Client: My target is a bacterial DUF4286 domain-containing protein: MILYNVTVSIDASIEENWLNWMRQKHINDVLNTGCFKEARLSRVNGEEEGGVTYAITYFAPTVDLYEEYQKEHAIVLQQEHTELFGGKFAAFRTILNVIEEFKR

My starting binder is this nanobody: QWQLVESGGGLVQAGGSLRLSCTASGFTFSEVDFGWYRQTAGNEREWVALINSYSKTAYADSVKGRFTISRDNAKNTVYLQMNSLKPEDTAVYYCTADNNRPGRPERRYWGQGTPVTVSS

The predicted pose of the binder on its target:
Amino acid sequence: MILYNVTVSIDASIEENWLNWMRQKHINDVLNTGCFKEARLSRVNGEEEGGVTYAITYFAPTVDLYEEYQKEHAIVLQQEHTELFGGKFAAFRTILNVIEEFKR
Amino acid sequence: QWQLVESGGGLVQAGGSLRLSCTASGFTFSEVDFGWYRQTAGNEREWVALINSYSKTAYADSVKGRFTISRDNAKNTVYLQMNSLKPEDTAVYYCTADNNRPGRPERRYWGQGTPVTVSS
């Protein structure tokens, strides 16, 4: 299991438009590539000057599927985001290998 | 030193072709995504094309079918082949490099630009 986590700090002035577009279109487009089995959209709590921060966590069943996403799909989907919101966001991407899940 | 140097711009008649080149240094060229932007006077820079480290390409609708982005990792060079040029393609063209790999803050580097004029 690979978690592809995208942390995005966005300008507060675009938050509503960005969130609507993410929820209604972009996250579904990422899932429709077939590379991820689920996605989680979270707001990052904390103090922040001039912006708001969200995290989108995409769950890839295998490293091969994550690599297929980066190779074949990421460039177009990331450019669509940049075209709409360029200059109003900053992104930081992390790749997590799930070692163990704990349940009650 | 991170550098992008564009060349190949000039004056061309409508319907003509130009090939722009962008030589990159100070990067691990094979690991970087590259692009082309253009800017007309009084306007913001407009995206034209992108190519990722796997040579997957993407284009703005206004240039699809006319422009081709490519890369030569052995020469550390990115190309923009511009065919069927129109007067509205007149702009300063900028090469970009994107440092958006996981575990690093996203950063974009810009070249100095190369002017292209398409006469009617």

How does it sit on the target?

Consultant: All structures and binding outcomes here are computed predictions, not measurements. Numbering runs sequentially along each chain, without an antibody scheme.

The binder's CDR2 lies against a helical stretch. L50 rests on target I75 and Q79, N52 hydrogen-bonds to the backbone of target K71, Y54 leans on K71, and K56 forms a salt bridge with target E72. Framework W47 also meets target Q79.

CDR3 follows a target strand, with G103 and E106 making backbone hydrogen bonds to target R93 and A91, respectively. E106 also forms a salt bridge with R93, while binder P102 and P105 lie against the strand.

Client: Should A58I be considered a gain-of-binding variant?

Consultant: Yes, it is predicted to gain a great deal. In CDR2, A58 only grazes target V76. Isoleucine reaches target I75, V76 and Q79, and binder K56 now also nestles against target E72. The larger, branched side chain probably covers a hydrophobic patch that alanine leaves open. This variant becomes the template, the best design so far, on which further mutations are made.

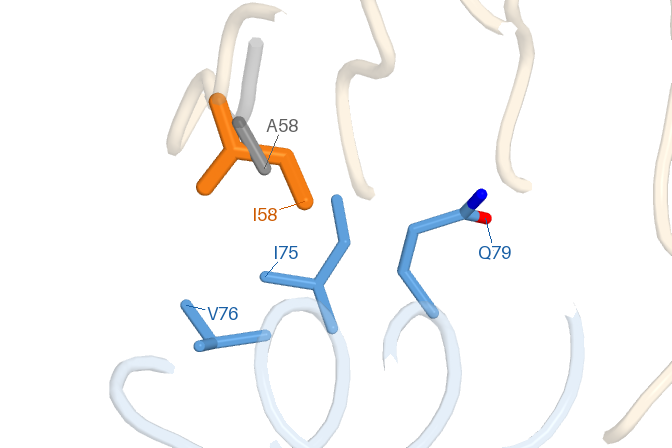
Binder mutation A58I beside target I75, V76 and Q79, with the old side chain gray, the new one orange and target residues blue. Here and below, any dashes link polar atoms that lie close in one sampled model; the description keeps to bonds found in a majority of the models.

Client: Is binding lost with I51N?

Consultant: Yes, predicted binding declines sharply. Either residue at this CDR2 position only brushes target I75, but the variant loses a hydrogen bond between binder N100 and target Q78. I51 may support the nanobody's own structure in a way that polar asparagine cannot.

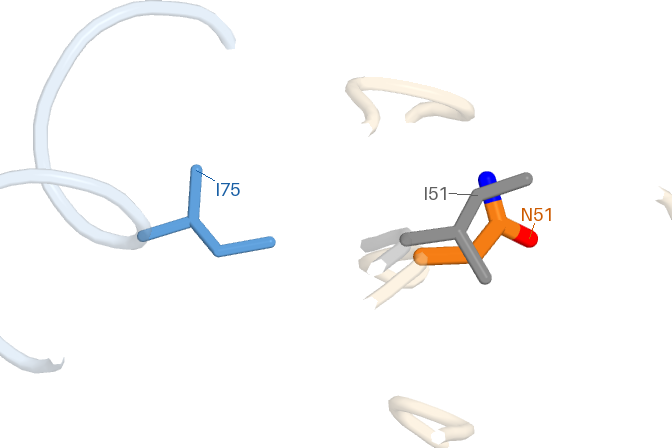
Binder mutation I51N near target I75.

Client: I only have budget for variants that improve binding. Does L50W with R108T qualify?

Consultant: It doesn't; modelled binding goes far down. Tryptophan keeps leucine's contacts with target I75 and Q79 and adds a hydrogen bond to Q79. In CDR3, threonine gives up R108's faint contact with target Q79 and T82. These contacts don't explain so large a drop, and neither mutation can be blamed alone.

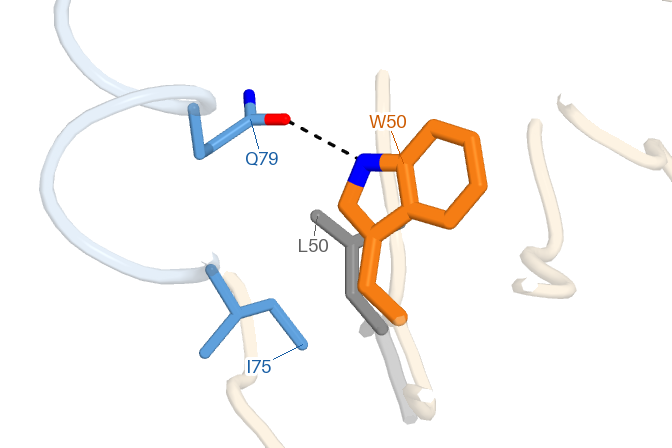
Binder mutation L50W with target I75 and Q79.

Client: Is P105I expected to increase the binder's affinity for the target?

Consultant: No; essentially no change is expected. P105 in CDR3 sits against target F92, whereas isoleucine only skims target A91 and F92. That close fit to the aromatic residue seems to matter little. The template keeps proline.

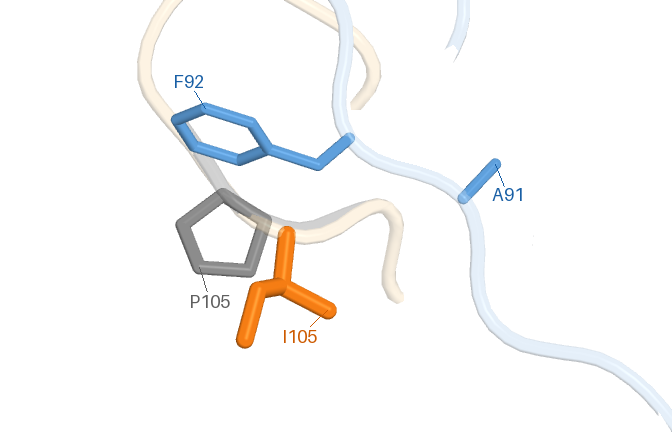
Binder mutation P105I with target A91 and F92.

Client: Does N100P improve binding to the target?

Consultant: No, it makes predicted binding worse. N100 in CDR3 hydrogen-bonds to target Q78, while proline has no polar side chain and makes no lasting contact. The missing bond is a plausible cause, though proline may also constrain the loop.

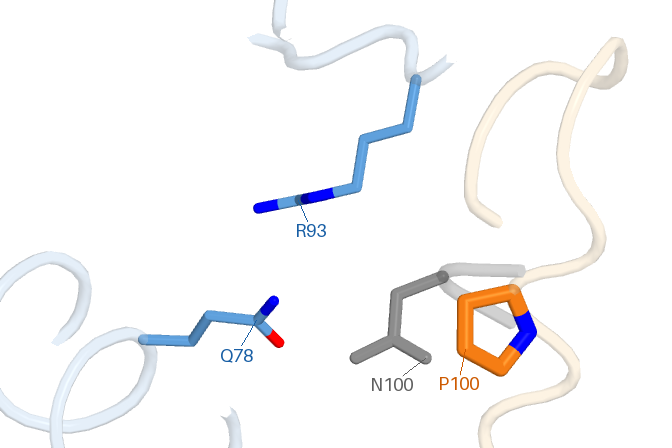
Binder mutation N100P with target Q78 and R93.

Client: Should N52R count as a gain-of-binding variant?

Consultant: No, it is predicted to lose binding heavily. N52 bonds to the backbone of target K71 and lies against target I75. With arginine, the binder has no reliable placement, so its new contacts are unknown. A long, charged side chain probably fits poorly where a short amide approaches the helix so closely.

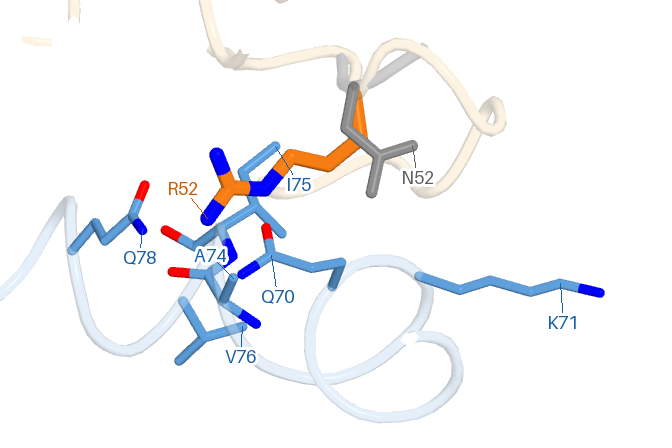
The N52R variant laid onto the template's pose, with target Q70, K71, A74, I75, V76 and Q78.

Client: Is binding lost with K56R?

Consultant: Yes, computed binding declines. K56 in CDR2 touches target E72 and I75 and pairs with E72's negative charge. Arginine keeps that salt bridge and adds a hydrogen bond to E72's backbone, but no longer rests on I75. Lysine's hydrocarbon stem may therefore matter alongside its charge.

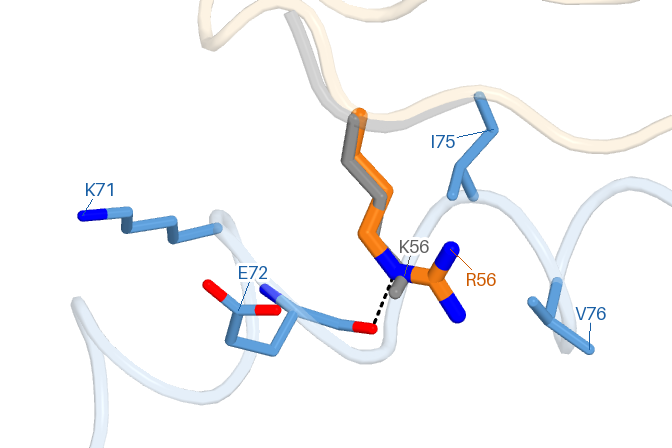
Binder mutation K56R with target K71, E72, I75 and V76.

Client: Does N52R with G103A qualify for my budget?

Consultant: It doesn't; predicted binding falls steeply. In the template, N52 and G103 bond to the backbones of target K71 and R93, but this variant has no dependable position on the target. N52R already does comparable damage alone, so the effect of G103A remains unknown.

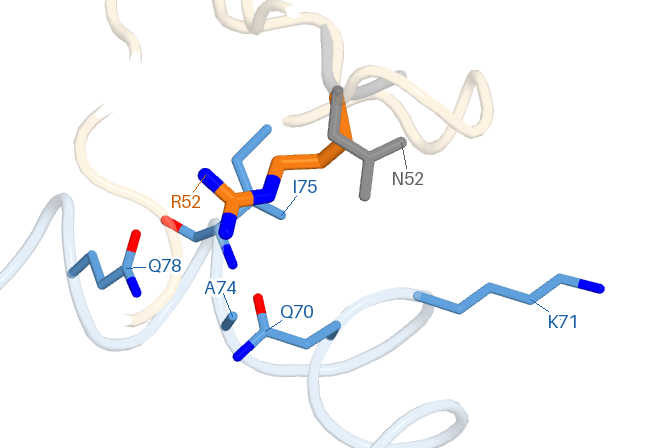
N52R in the double variant laid onto the template's pose, with target Q70, K71, A74, I75 and Q78.

Client: Is P105L expected to increase affinity?

Consultant: No; affinity is expected to stay about level. Leucine trades proline's contact with target F92 for glancing contacts with target A90, A91 and F92. As with isoleucine, the position seems to tolerate a larger aliphatic side chain without profiting from it. Proline stays.

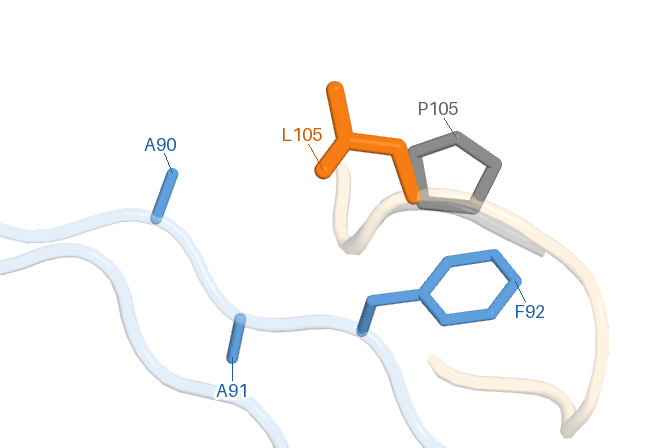
Binder mutation P105L with target A90, A91 and F92.

Client: Does I58L with P102I improve binding?

Consultant: No, the pair makes modelled binding worse. L58 meets the same target residues as I58: I75, V76 and Q79. In CDR3, P102 rests on target I95, and isoleucine extends that to target R93 and T94. Meanwhile, binder N52 loses its contact with target I75. A poorer fit on the helix might outweigh the wider strand contact, but the mutations' effects can't be separated.

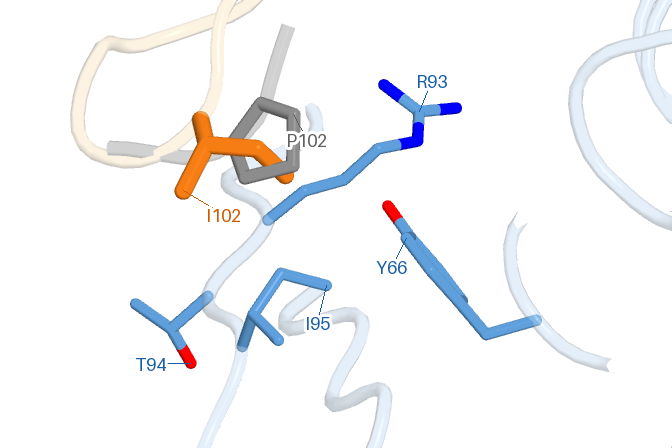
Binder mutation P102I with target Y66, R93, T94 and I95.

Client: Should N52L with E106R be considered a gain-of-binding variant?

Consultant: No, a large loss is predicted, and no trustworthy arrangement of the complex emerges. Leucine's side chain cannot make N52's hydrogen bond to target K71. E106 normally lies on target A91 and pairs with target R93, so arginine there would bring like charges together. Either mutation, or both, could be responsible.

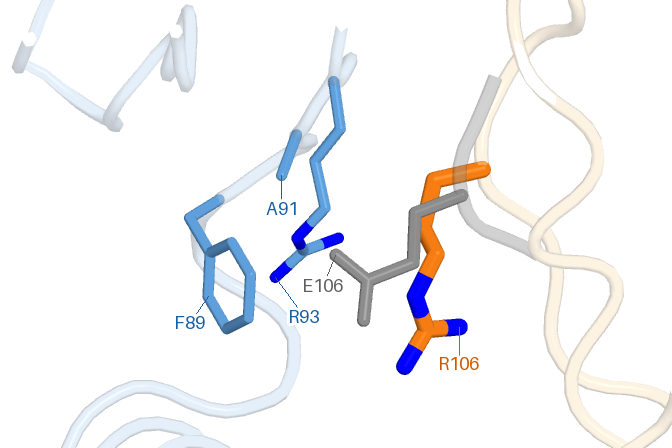
E106R in the double variant laid onto the template's pose, with target F89, A91 and R93.

Client: Is binding lost with I51W?

Consultant: Yes, predicted binding declines severely. I51 hardly meets target I75, yet with tryptophan the binder cannot be placed with any certainty. Since both a polar and a bulky replacement fare badly, I infer that isoleucine's size and hydrophobicity help hold CDR2 in shape.

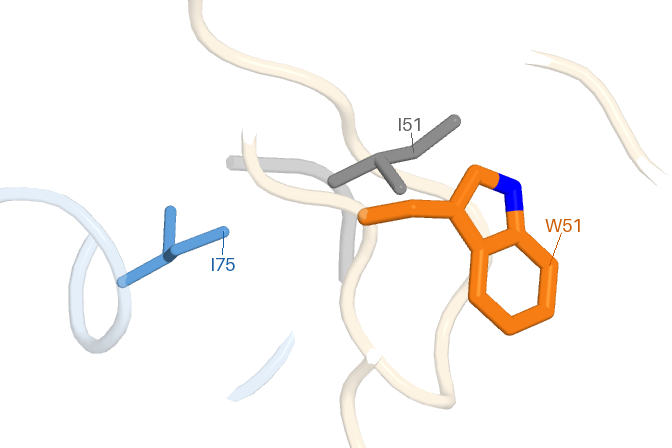
Binder mutation I51W near target I75.

Client: Does N52M with P105T earn a place in my budget?

Consultant: It doesn't; computed binding goes down a long way. The binder adopts a different pose, with M52 against target W21, Q24 and K25 instead of K71 and I75. T105 has no stable contact to replace proline's with target F92. Losing the N52 hydrogen bond may free the binder to move, although this pair doesn't isolate that effect.

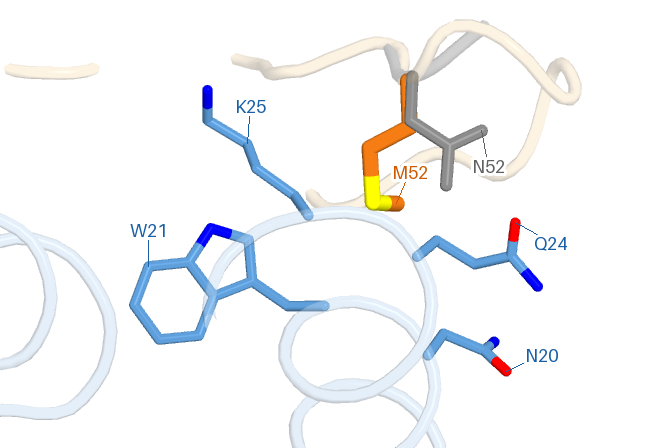
N52M with the old binder laid onto the new pose, beside target N20, W21, Q24 and K25.

Client: Is S55G with N99D expected to increase affinity?

Consultant: Yes, an increase is expected. Neither position 55 in CDR2 nor 99 in CDR3 holds a contact with the target before or after, so contacts don't explain it. Glycine might ease a tight turn, or aspartate might steady its arginine-rich loop. Both mutations join A58I in the template.

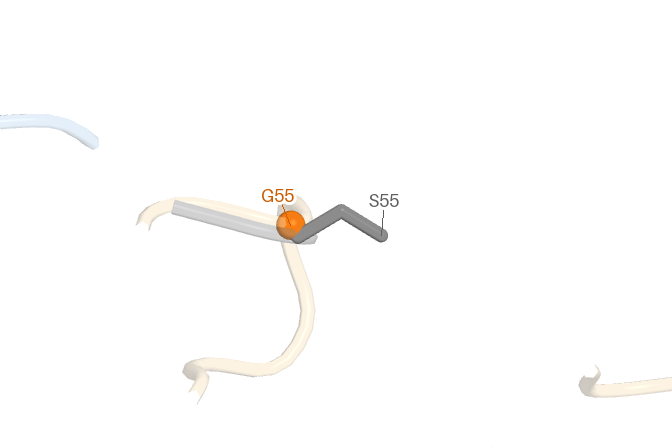
Binder mutation S55G, with no target residue close enough to draw.

Client: Does S53P improve binding?

Consultant: Yes, predicted binding improves. Neither serine nor proline at this CDR2 position engages the target, and binder Y54 even loses a contact with target Q70. Proline restricts the backbone, so it may hold the loop in a useful shape beside binder N52, but that is an inference. The template takes on S53P.

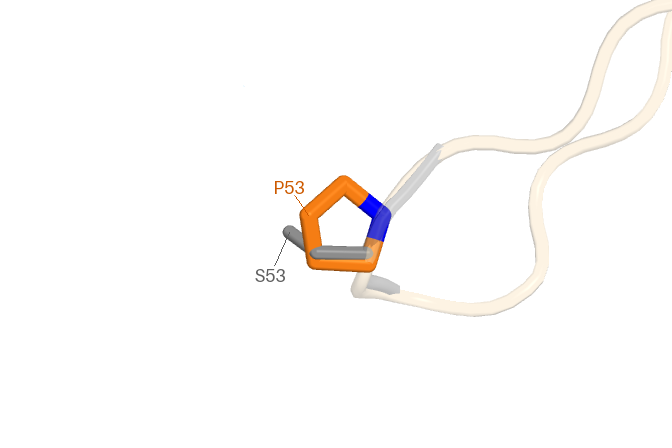
Binder mutation S53P, with no target residue close enough to draw.

Client: Should F34M with D98L be considered a gain-of-binding variant?

Consultant: Yes, it gains binding in the prediction. Position 34 in CDR1 stays off the target, while L98 in CDR3 lightly touches target Q78, where aspartate has no regular contact. In the framework, Y37 gains a hydrogen bond to target Q79, and W47 now reaches target E83. The pair may help that face settle onto the helix, though neither mutation can take sole credit. Both enter the template.

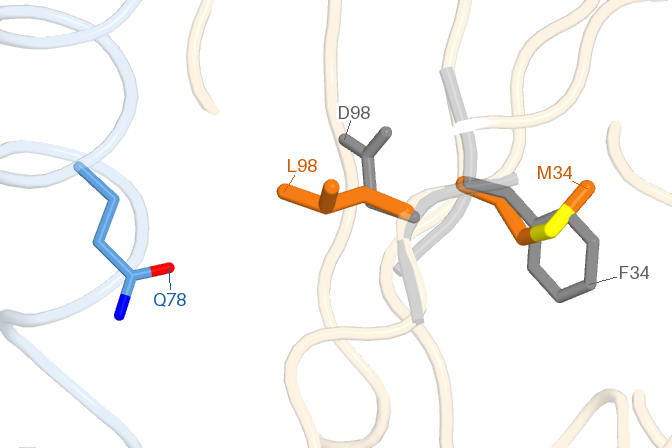
Binder mutations D98L and F34M with target Q78.

Client: Is binding lost with P102E?

Consultant: No, it's predicted to be preserved. Glutamate keeps proline's contact with target I95 and also lies against target R93. Despite their opposite charges, no salt bridge appears, which may be why nothing is gained. The template keeps P102.

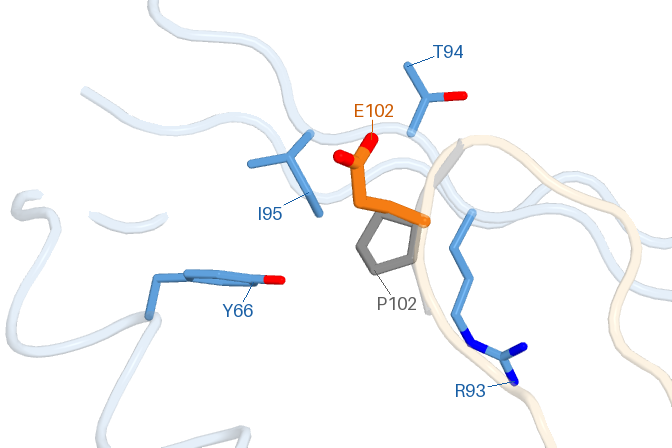
Binder mutation P102E with target Y66, R93, T94 and I95.

Client: With my budget limited to improvements, does P102A qualify?

Consultant: It doesn't; modelled binding is flat. Alanine also retains the contact with target I95 and adds one with target R93. Proline, glutamate and alanine fare alike, suggesting that this side chain contributes little. The template is unchanged.

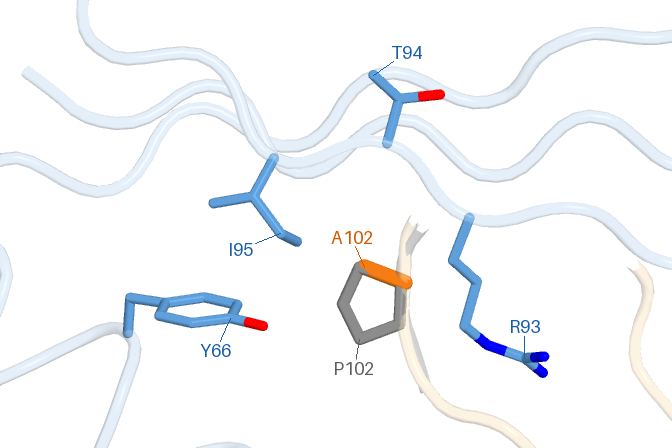
Binder mutation P102A with target Y66, R93, T94 and I95.

Client: Which design is best overall?

Consultant: The one carrying F34M, S53P, S55G, A58I, D98L and N99D: QWQLVESGGGLVQAGGSLRLSCTASGFTFSEVDMGWYRQTAGNEREWVALINPYGKTIYADSVKGRFTISRDNAKNTVYLQMNSLKPEDTAVYYCTALDNRPGRPERRYWGQGTPVTVSS

It is predicted to bind far better than the start, and its interface is modelled with confidence.

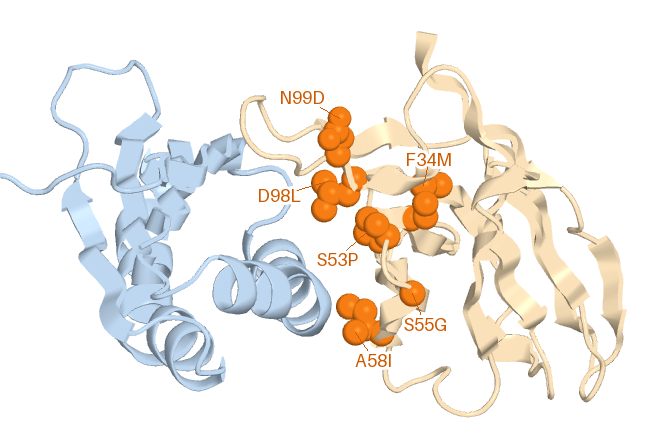
The final complex, with the target pale blue, the binder pale orange and side chains that differ from the start as orange spheres.

Client: What does this target want from a binder?

Consultant: The predictions favor aliphatic cover over target I75, V76 and Q79, supplied by binder L50 and I58, with isoleucine far ahead of alanine at 58. Around that patch they favor well-placed polar groups: binder N52 for the backbone of target K71, N100 for target Q78 and Y37 for target Q79. The binder's aromatic W47 and Y54 add further packing.

On the strand, the favored design keeps binder G103 and E106 bonded to the backbones of target R93 and A91, with E106's negative charge facing R93. Binder position 102 tolerates alanine or glutamate, and 105 isoleucine or leucine, without benefit. Behind the interface, the predictions favor binder I51, P53, G55 together with D99, and M34 together with L98, probably for their effects on shape.

In the binder, they argue against replacing N52, putting a polar or very bulky residue at 51, and introducing proline at 100 or arginine at 56. L50W with R108T and I58L with P102I are disfavored as pairs. Reversing the charge at 106 is suspect on chemical grounds, though it appears only alongside N52L.